Design review of an antibody Fv against a lipocalin/cytosolic fatty-acid binding domain-containing protein

The target was a lipocalin/cytosolic fatty-acid binding domain-containing protein from Neoheterodontei.

Target sequence: MKDLVGKWKLDWDRNDNFEEYLKAVGLNILFRKAGKAVVPTEVIEQVDDDTWSLYVTASVRHSHLKFRFGEEVHETTMDGRKCVSTFSVNDDGVLVQYQRSLNPSVPDTVITRKRSSSNLFIQEYEAVGTKVKSTRKFIRLES

Starting heavy (HC) and light (LC) variable domains, each numbered sequentially: VH: QVQLQESGAELVRPGASVKLSCKASGYNPPVFAINWVKQRPGQGLEWIGNIQPVLGRTNYNQKFKDKATLTVDKSSNTAYIQLSSPTSEDSAVYYCTRFTLYERYWGQGTTLTVSA VL: DIQLTQSPALMSASPGEKVTMTCSASSSVSRSYWYQQKPRSSPKPWIYLTSNLASGVPARFSGSGSGTSYSLTISSMEAEDAATYYCQQKKNSSPTFGGGTKLELK

Computed backbone of the complex, before any changes:
Amino acid sequence: MKDLVGKWKLDWDRNDNFEEYLKAVGLNILFRKAGKAVVPTEVIEQVDDDTWSLYVTASVRHSHLKFRFGEEVHETTMDGRKCVSTFSVNDDGVLVQYQRSLNPSVPDTVITRKRSSSNLFIQEYEAVGTKVKSTRKFIRLES
Amino acid sequence: QVQLQESGAELVRPGASVKLSCKASGYNPPVFAINWVKQRPGQGLEWIGNIQPVLGRTNYNQKFKDKATLTVDKSSNTAYIQLSSPTSEDSAVYYCTRFTLYERYWGQGTTLTVSA
Amino acid sequence: DIQLTQSPALMSASPGEKVTMTCSASSSVSRSYWYQQKPRSSPKPWIYLTSNLASGVPARFSGSGSGTSYSLTISSMEAEDAATYYCQQKKNSSPTFGGGTKLELK
Repeated sequence: MKDLVGKWKLDWDRNDNFEEYLKAVGLNILFRKAGKAVVPTEVIEQVDDDTWSLYVTASVRHSHLKFRFGEEVHETTMDGRKCVSTFSVNDDGVLVQYQRSLNPSVPDTVITRKRSSSNLFIQEYEAVGTKVKSTRKFIRLES
Repeated sequence: QVQLQESGAELVRPGASVKLSCKASGYNPPVFAINWVKQRPGQGLEWIGNIQPVLGRTNYNQKFKDKATLTVDKSSNTAYIQLSSPTSEDSAVYYCTRFTLYERYWGQGTTLTVSA
Repeated sequence: DIQLTQSPALMSASPGEKVTMTCSASSSVSRSYWYQQKPRSSPKPWIYLTSNLASGVPARFSGSGSGTSYSLTISSMEAEDAATYYCQQKKNSSPTFGGGTKLELK
């Protein structure tokens, strides 16, 4: 988990299938095209012994989640979905966010974050029950 | 705390279908895989495979891919292992487990006896 | 897939003796887990992340290692330490168990 600490920017050329993910979670074509064009920065920090924070910024939008493993966190996603997320670390050391949609007609999402190398982390989105998966690659920025 | 409660001991004839269960209680996020581990009498531990309840993804030890089928019932928070065409080689204790980086939870084990 | 070799397969120790058992991997791994198992019981978590004692494990136990070689040590054998110890390591999402070391009281 501590190996994900840092400031990370989406590598635009390494953003596989994200528009199809947005379609699976119910965004219309206008919002999907807008979301595809976004290049977010993610900042992951440890706030104290058991509390973590995730900042996501993109243009004029931002979100900030503070979380403890296993505890529910209410959020509105950058694309406007109201969700309840739980964060945990699996047996591979991967950060897993189970993002449960409060709208029952919208699929839940499983989001994984895994450091692939010192300068690269891999983020995967999967819409539950749809087999739609998106892989996003983030490059470490200097602090 | 997490508890993994397995079904009771089973005695079956060769070839009879058998399905063992593992019910999770307490806090058990459905994104964590449930593993199955086999231990024959007087022998070591063998990992059979796992299933991730939310996505339904399975991973199998190649040795067991034609023997075991792993499923889940999300509504009851219960994982299952089904053994095809049981033989005496399948007589063992079967454990369900939930592993995270920090935690190693084990069920109490289910003894399966396959006898003619 | 990795292969784990535990050594020795069987050993004896008198009360007070230092005990060391090893777990060797066929290729480098980043961490090891250890379990204690007594007859008719499920394996109990004993050591996690190479060197951390699970809850309730006596301080006479320790774990160490890196790369391909990991070990479990008992600084002073006690009667209740007689059991079979399994190592577990993971590479590429497939957990693997060692064959076990049976520790008997002399």

Every structure and effect described here was predicted by computation, not measured.

The first step changed HC phenylalanine 32 to tyrosine. The prediction placed it above the starting design, and it became the baseline. HC Phe32 had rested against target Ser88, Val89 and Asn90. Tyrosine kept only Ser88 of these but reached target Gly70 and hydrogen-bonded to its backbone, so the added hydroxyl probably helped.

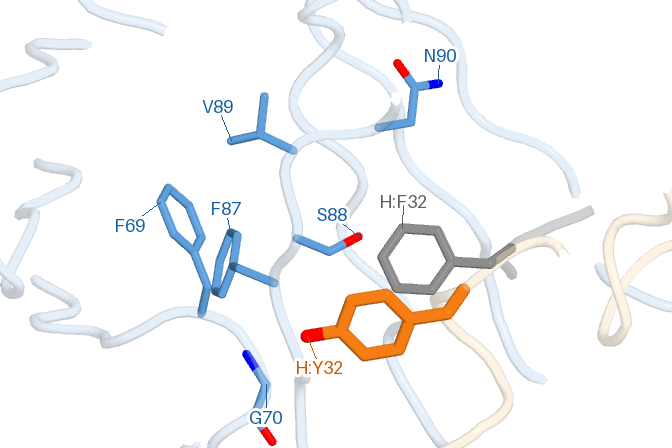
HC phenylalanine 32 (gray) to tyrosine (orange), with target residues in blue, including Gly70, Ser88, Val89 and Asn90. Here and below, any dashes link polar atoms that lie close in one sampled model; the discussion ignores those that don't recur across predictions.

The next step combined HC leucine 55 to phenylalanine, LC asparagine 52 to lysine and LC serine 94 to threonine. Tighter binding was computed, and all three edits were carried forward. HC Leu55 had touched target Val110 and Glu126, and the larger ring also covered Val128. Neither LC position held a steady contact before or after, making the ring the likeliest contributor, though this step did not isolate it.

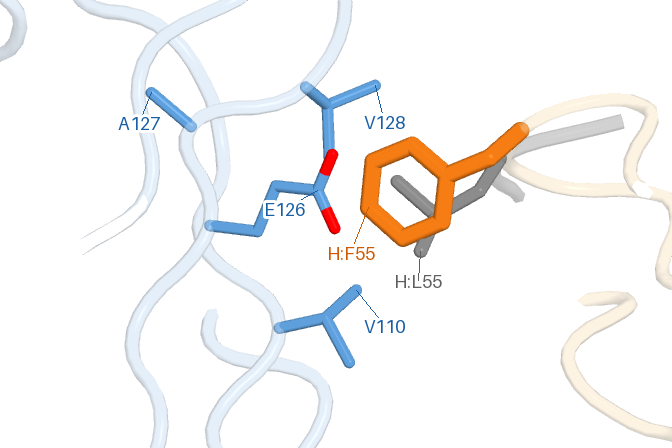
HC leucine 55 to phenylalanine, beside target Val110, Glu126 and Val128.

With LC lysine 91 changed to serine, the binder was expected to bind about equally well, and the baseline stood. Neither side chain engaged the target. LC Lys90 lost its salt bridge to target Asp91 and LC Ser93 its hydrogen bond to target Asp92, suggesting that those two links were dispensable here.

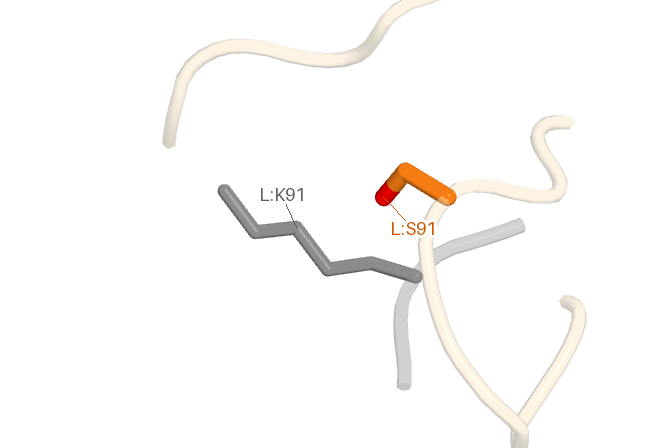
LC lysine 91 to serine, with no target residue near enough to draw.

After HC arginine 57 was changed to tyrosine, the modelled binder bound far less readily, and the edit was dropped. Arginine had formed a salt bridge with target Glu126, despite the like charge of target Lys133 nearby. Tyrosine still touched Glu126 and hydrogen-bonded to it, but a neutral partner apparently could not replace the charge pair.

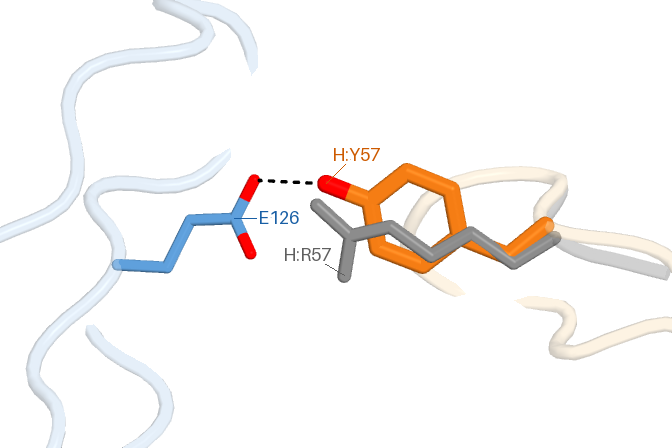
HC arginine 57 to tyrosine, beside target Glu126.

When HC phenylalanine 55 was changed to glycine, predicted binding went down sharply. With no side chain, the position lost its contacts with target Val110, Glu126 and Val128, and the salt bridge from HC Arg57 to Glu126 disappeared too. The ring, which was retained, may both cover this largely nonpolar patch and steady the neighbouring charge pair.

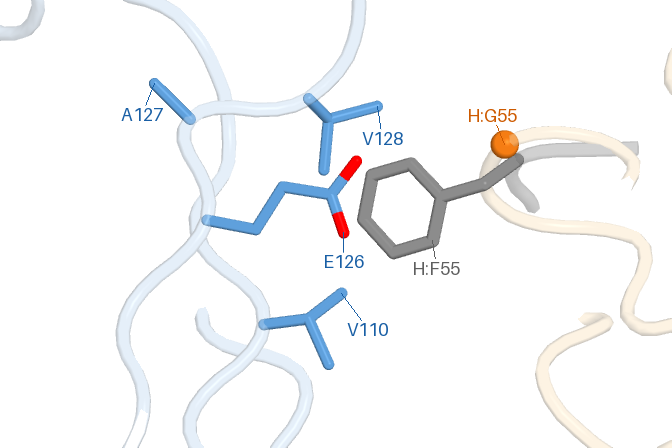
HC phenylalanine 55 to glycine, with target Val110, Glu126 and Val128.

Modelling of HC arginine 104 to glutamine placed it far below the baseline. Arginine had paired with target Asp91, whereas neutral glutamine found no lasting partner. LC Lys90 also lost its salt bridges to target Asp91 and Asp92, and LC Ser93 its hydrogen bond. A new backbone hydrogen bond from LC Asn92 to target Asp92 did not compensate. Removing one arginine seemed to loosen the hold on the whole acidic loop.

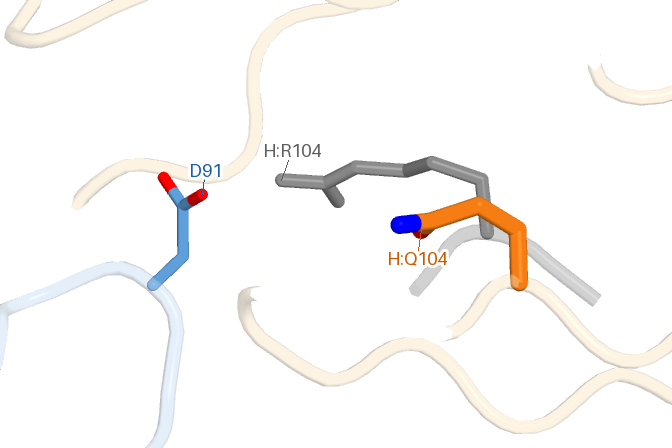
HC arginine 104 to glutamine, beside target Asp91.

For HC glutamine 52 to leucine, the computed result was tighter binding, and this became the baseline. Neither residue made steady contact with the target. Elsewhere, HC Tyr27 settled against target Glu72 and gained hydrogen bonds to it and to target Thr86, while HC Val54 left target Tyr98. The benefit was presumably indirect, perhaps through a shift in how the HC loops sat.

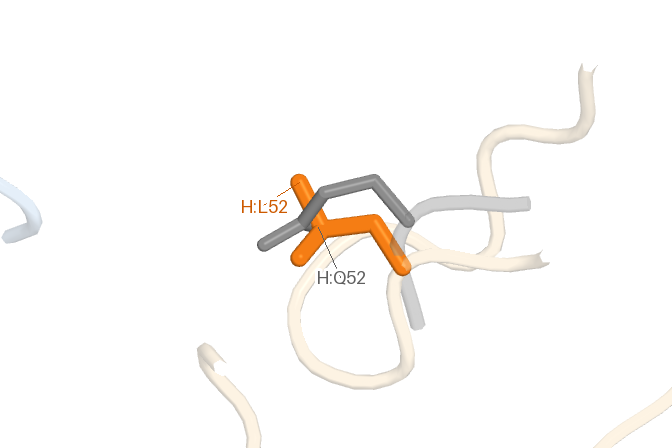
HC glutamine 52 to leucine, with no target residue within drawing range.

With HC valine 54 changed to leucine, the binder was predicted to bind much worse, so valine stayed. Valine had lain against target Val110 and Val128, and leucine traded Val110 for Tyr98. HC Tyr32 gained a hydrogen bond to target Ser88, but HC Tyr27 lost target Glu72 and HC Pro29 lost target Thr86. The longer side chain may have displaced the adjacent binder loop.

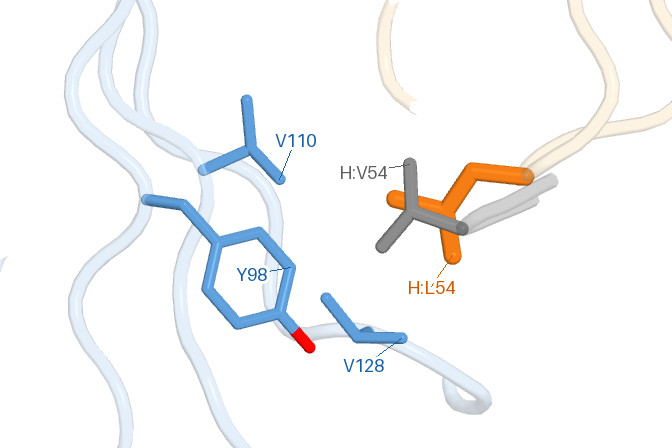
HC valine 54 to leucine, among target Tyr98, Val110 and Val128.

Another step joined HC tyrosine 32 to serine, HC tyrosine 102 to phenylalanine and HC arginine 104 to lysine. The modelled binder then bound far less readily, and none was kept. In the baseline, these residues had met target Ser88, target Phe69 and Val89, and target Asp91, respectively. The variant could not be placed reliably, so the cost could not be divided among the lost ring, the lost hydroxyl and the shorter cation.

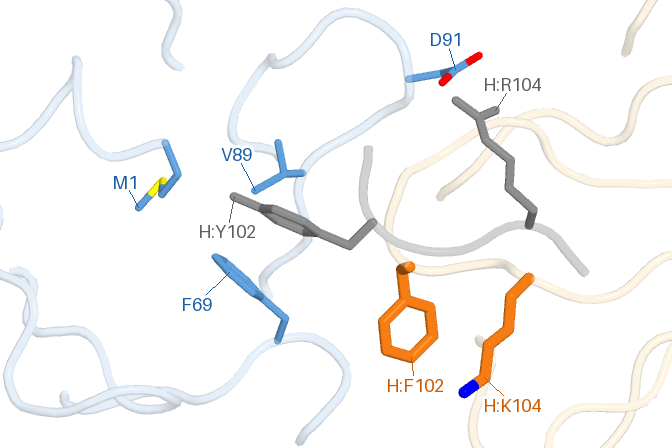
HC tyrosine 102 to phenylalanine and HC arginine 104 to lysine, overlaid on the baseline pose near target Phe69, Val89 and Asp91.

When HC valine 31 to tyrosine, HC arginine 57 to tyrosine and HC tyrosine 102 to arginine were applied together, predicted binding fell steeply. No dependable arrangement of the complex emerged. HC Val31 had nestled among target Val96, Tyr98 and Val110, and HC Tyr102 against target Phe69 and Val89. Bulk at the first site or charge at the second may have hurt, but the edit at HC 57 had already been very costly alone.

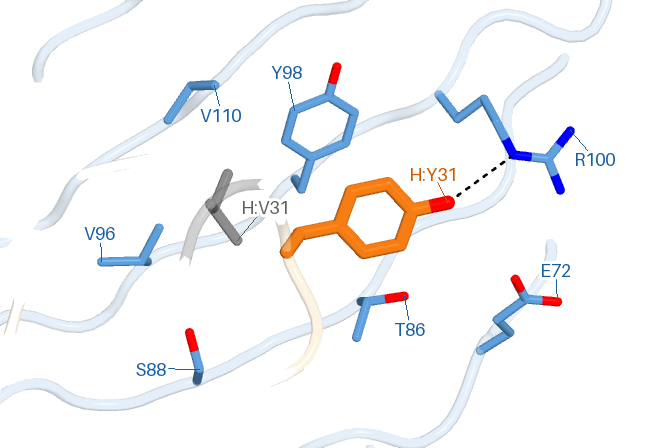
HC valine 31 to tyrosine, with target residues including Val96, Tyr98 and Val110.

The prediction for HC leucine 101 to valine put it roughly level with the baseline, which kept leucine. Valine preserved the packing and backbone hydrogen bond with target Val89, but lost the backbone bond to Asn90 and the contact with Gly93. LC Arg31 gained a hydrogen bond to the backbone of target Asp91, which may have offset those losses.

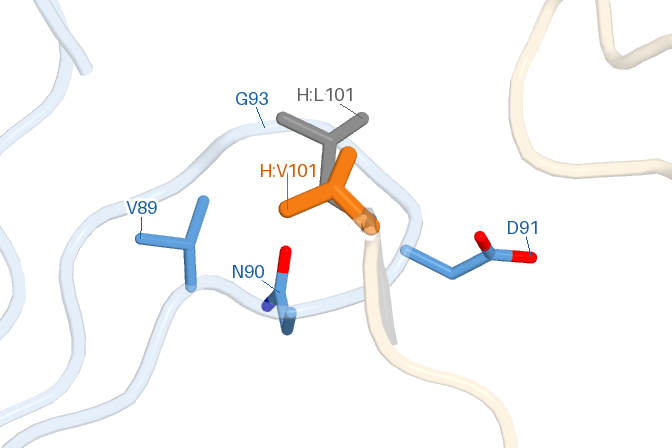
HC leucine 101 to valine, alongside target Val89, Asn90, Asp91 and Gly93.

For HC phenylalanine 55 back to leucine, much weaker binding was computed. Both residues touched target Val110, Glu126 and Val128, so their partners alone did not explain the gap. HC Val54 regained target Tyr98, while HC Tyr27 lost its hydrogen bonds to target Glu72 and Thr86. This single edit showed that phenylalanine mattered in this baseline, possibly because its broad face set how the binder lay.

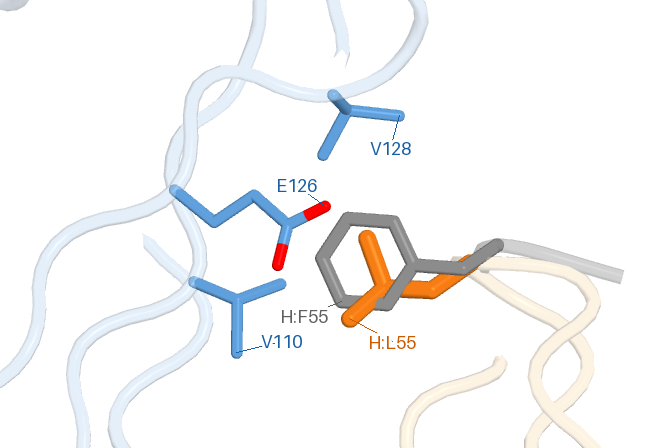
HC phenylalanine 55 to leucine, against target Val110, Glu126 and Val128.

With HC threonine 100 changed to tyrosine, the binder was expected to bind far worse. Threonine had only grazed target Val89, Asn90 and Asp91, and the variant had no trustworthy placement. A large ring probably lacked room there, since light contact need not mean spare space.

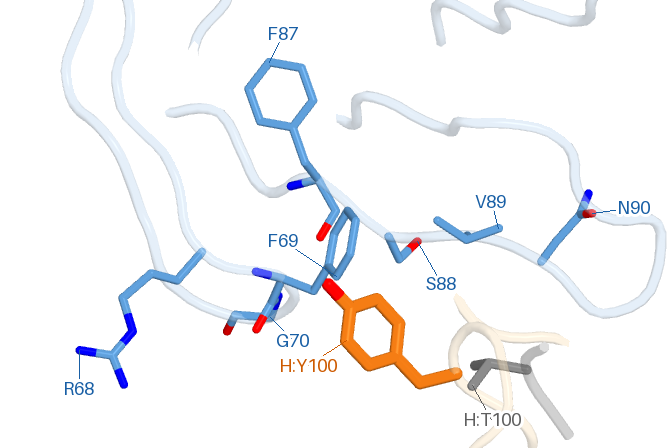
HC threonine 100 to tyrosine, overlaid on the baseline pose near target Phe69, Gly70, Val89 and Asn90.

Once LC lysine 90 was changed to arginine, the binder engaged the target much less readily in the prediction. Lysine had bridged target Asp91 and Asp92, while the variant's position was too uncertain to assign contacts. Because the charge was conserved, the size or geometry of arginine's broader tip was the likely difficulty.

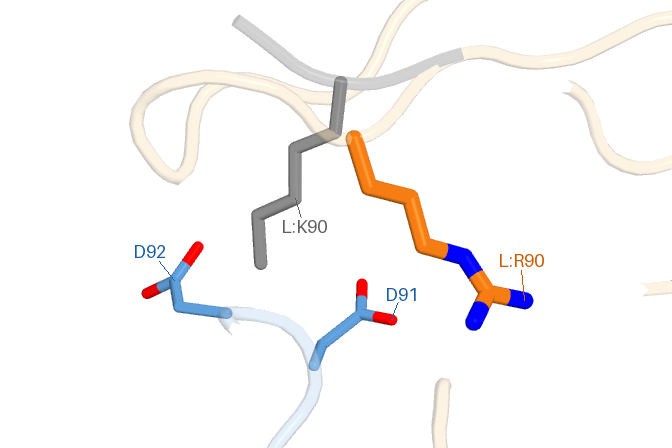
LC lysine 90 to arginine, laid onto the baseline pose beside target Asp91 and Asp92.

When HC valine 31 was changed to lysine, expected binding dropped heavily. Valine's contacts with target Val96, Tyr98 and Val110 gave way to a complex that could not be modelled with confidence. Burying a long, charged side chain in that hydrophobic patch was probably unfavorable.

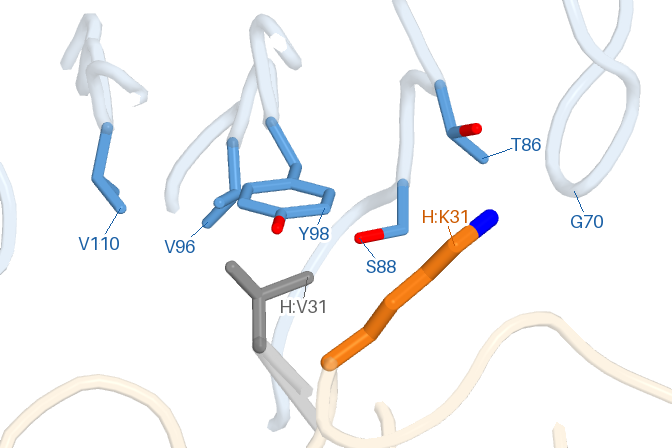
HC valine 31 to lysine, superimposed on the baseline pose among target Val96, Tyr98 and Val110.

Modelling of HC arginine 104 to proline ranked it far below the baseline. No reliable binding arrangement was found. Proline could not supply arginine's salt bridge to target Asp91, and its constrained backbone may also have distorted the binder loop.

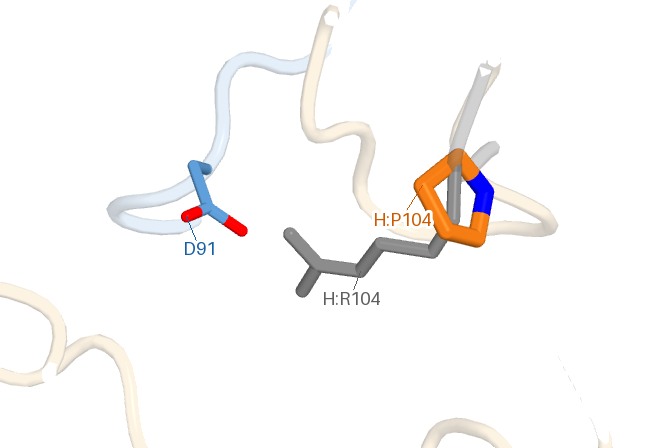
HC arginine 104 to proline, overlaid on the baseline pose beside target Asp91.

The best design was the baseline set by HC glutamine 52 to leucine, which also carried HC Tyr32, HC Phe55, LC Lys52 and LC Thr94. It was predicted to bind far better than the start, with a confidently modelled interface.

Final sequence: VH: QVQLQESGAELVRPGASVKLSCKASGYNPPVYAINWVKQRPGQGLEWIGNILPVFGRTNYNQKFKDKATLTVDKSSNTAYIQLSSPTSEDSAVYYCTRFTLYERYWGQGTTLTVSA VL: DIQLTQSPALMSASPGEKVTMTCSASSSVSRSYWYQQKPRSSPKPWIYLTSKLASGVPARFSGSGSGTSYSLTISSMEAEDAATYYCQQKKNSTPTFGGGTKLELK

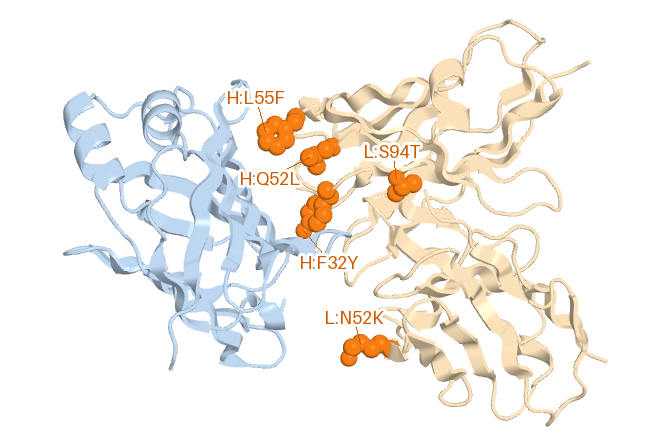
The whole final complex, with the target pale blue, the binder pale orange and side chains that differ from the start as orange spheres.

The predictions favored positive charges at two acidic sites: HC Arg104 and LC Lys90 at the target's Asp91 and Asp92 loop, and HC Arg57 at target Glu126. On the hydrophobic surface formed by target Val96, Tyr98, Val110 and Val128, they favored compact valines at HC 31 and 54 and an aromatic ring at HC 55. They also preferred tyrosine at HC 32, beside target Ser88, and leucine at HC 52, which accompanied hydrogen bonds from HC Tyr27 to target Glu72 and Thr86. Target Val89 was held by HC Tyr102 and by either leucine or valine at HC 101.

The same predictions argued against neutralizing HC 57 or 104, shrinking HC 55, enlarging HC 54 or 100, and putting lysine at HC 31. Even conservative swaps, such as arginine at LC 90 or leucine at HC 54, carried large predicted costs, so this target appeared to need the fitting shape as well as the matching chemistry.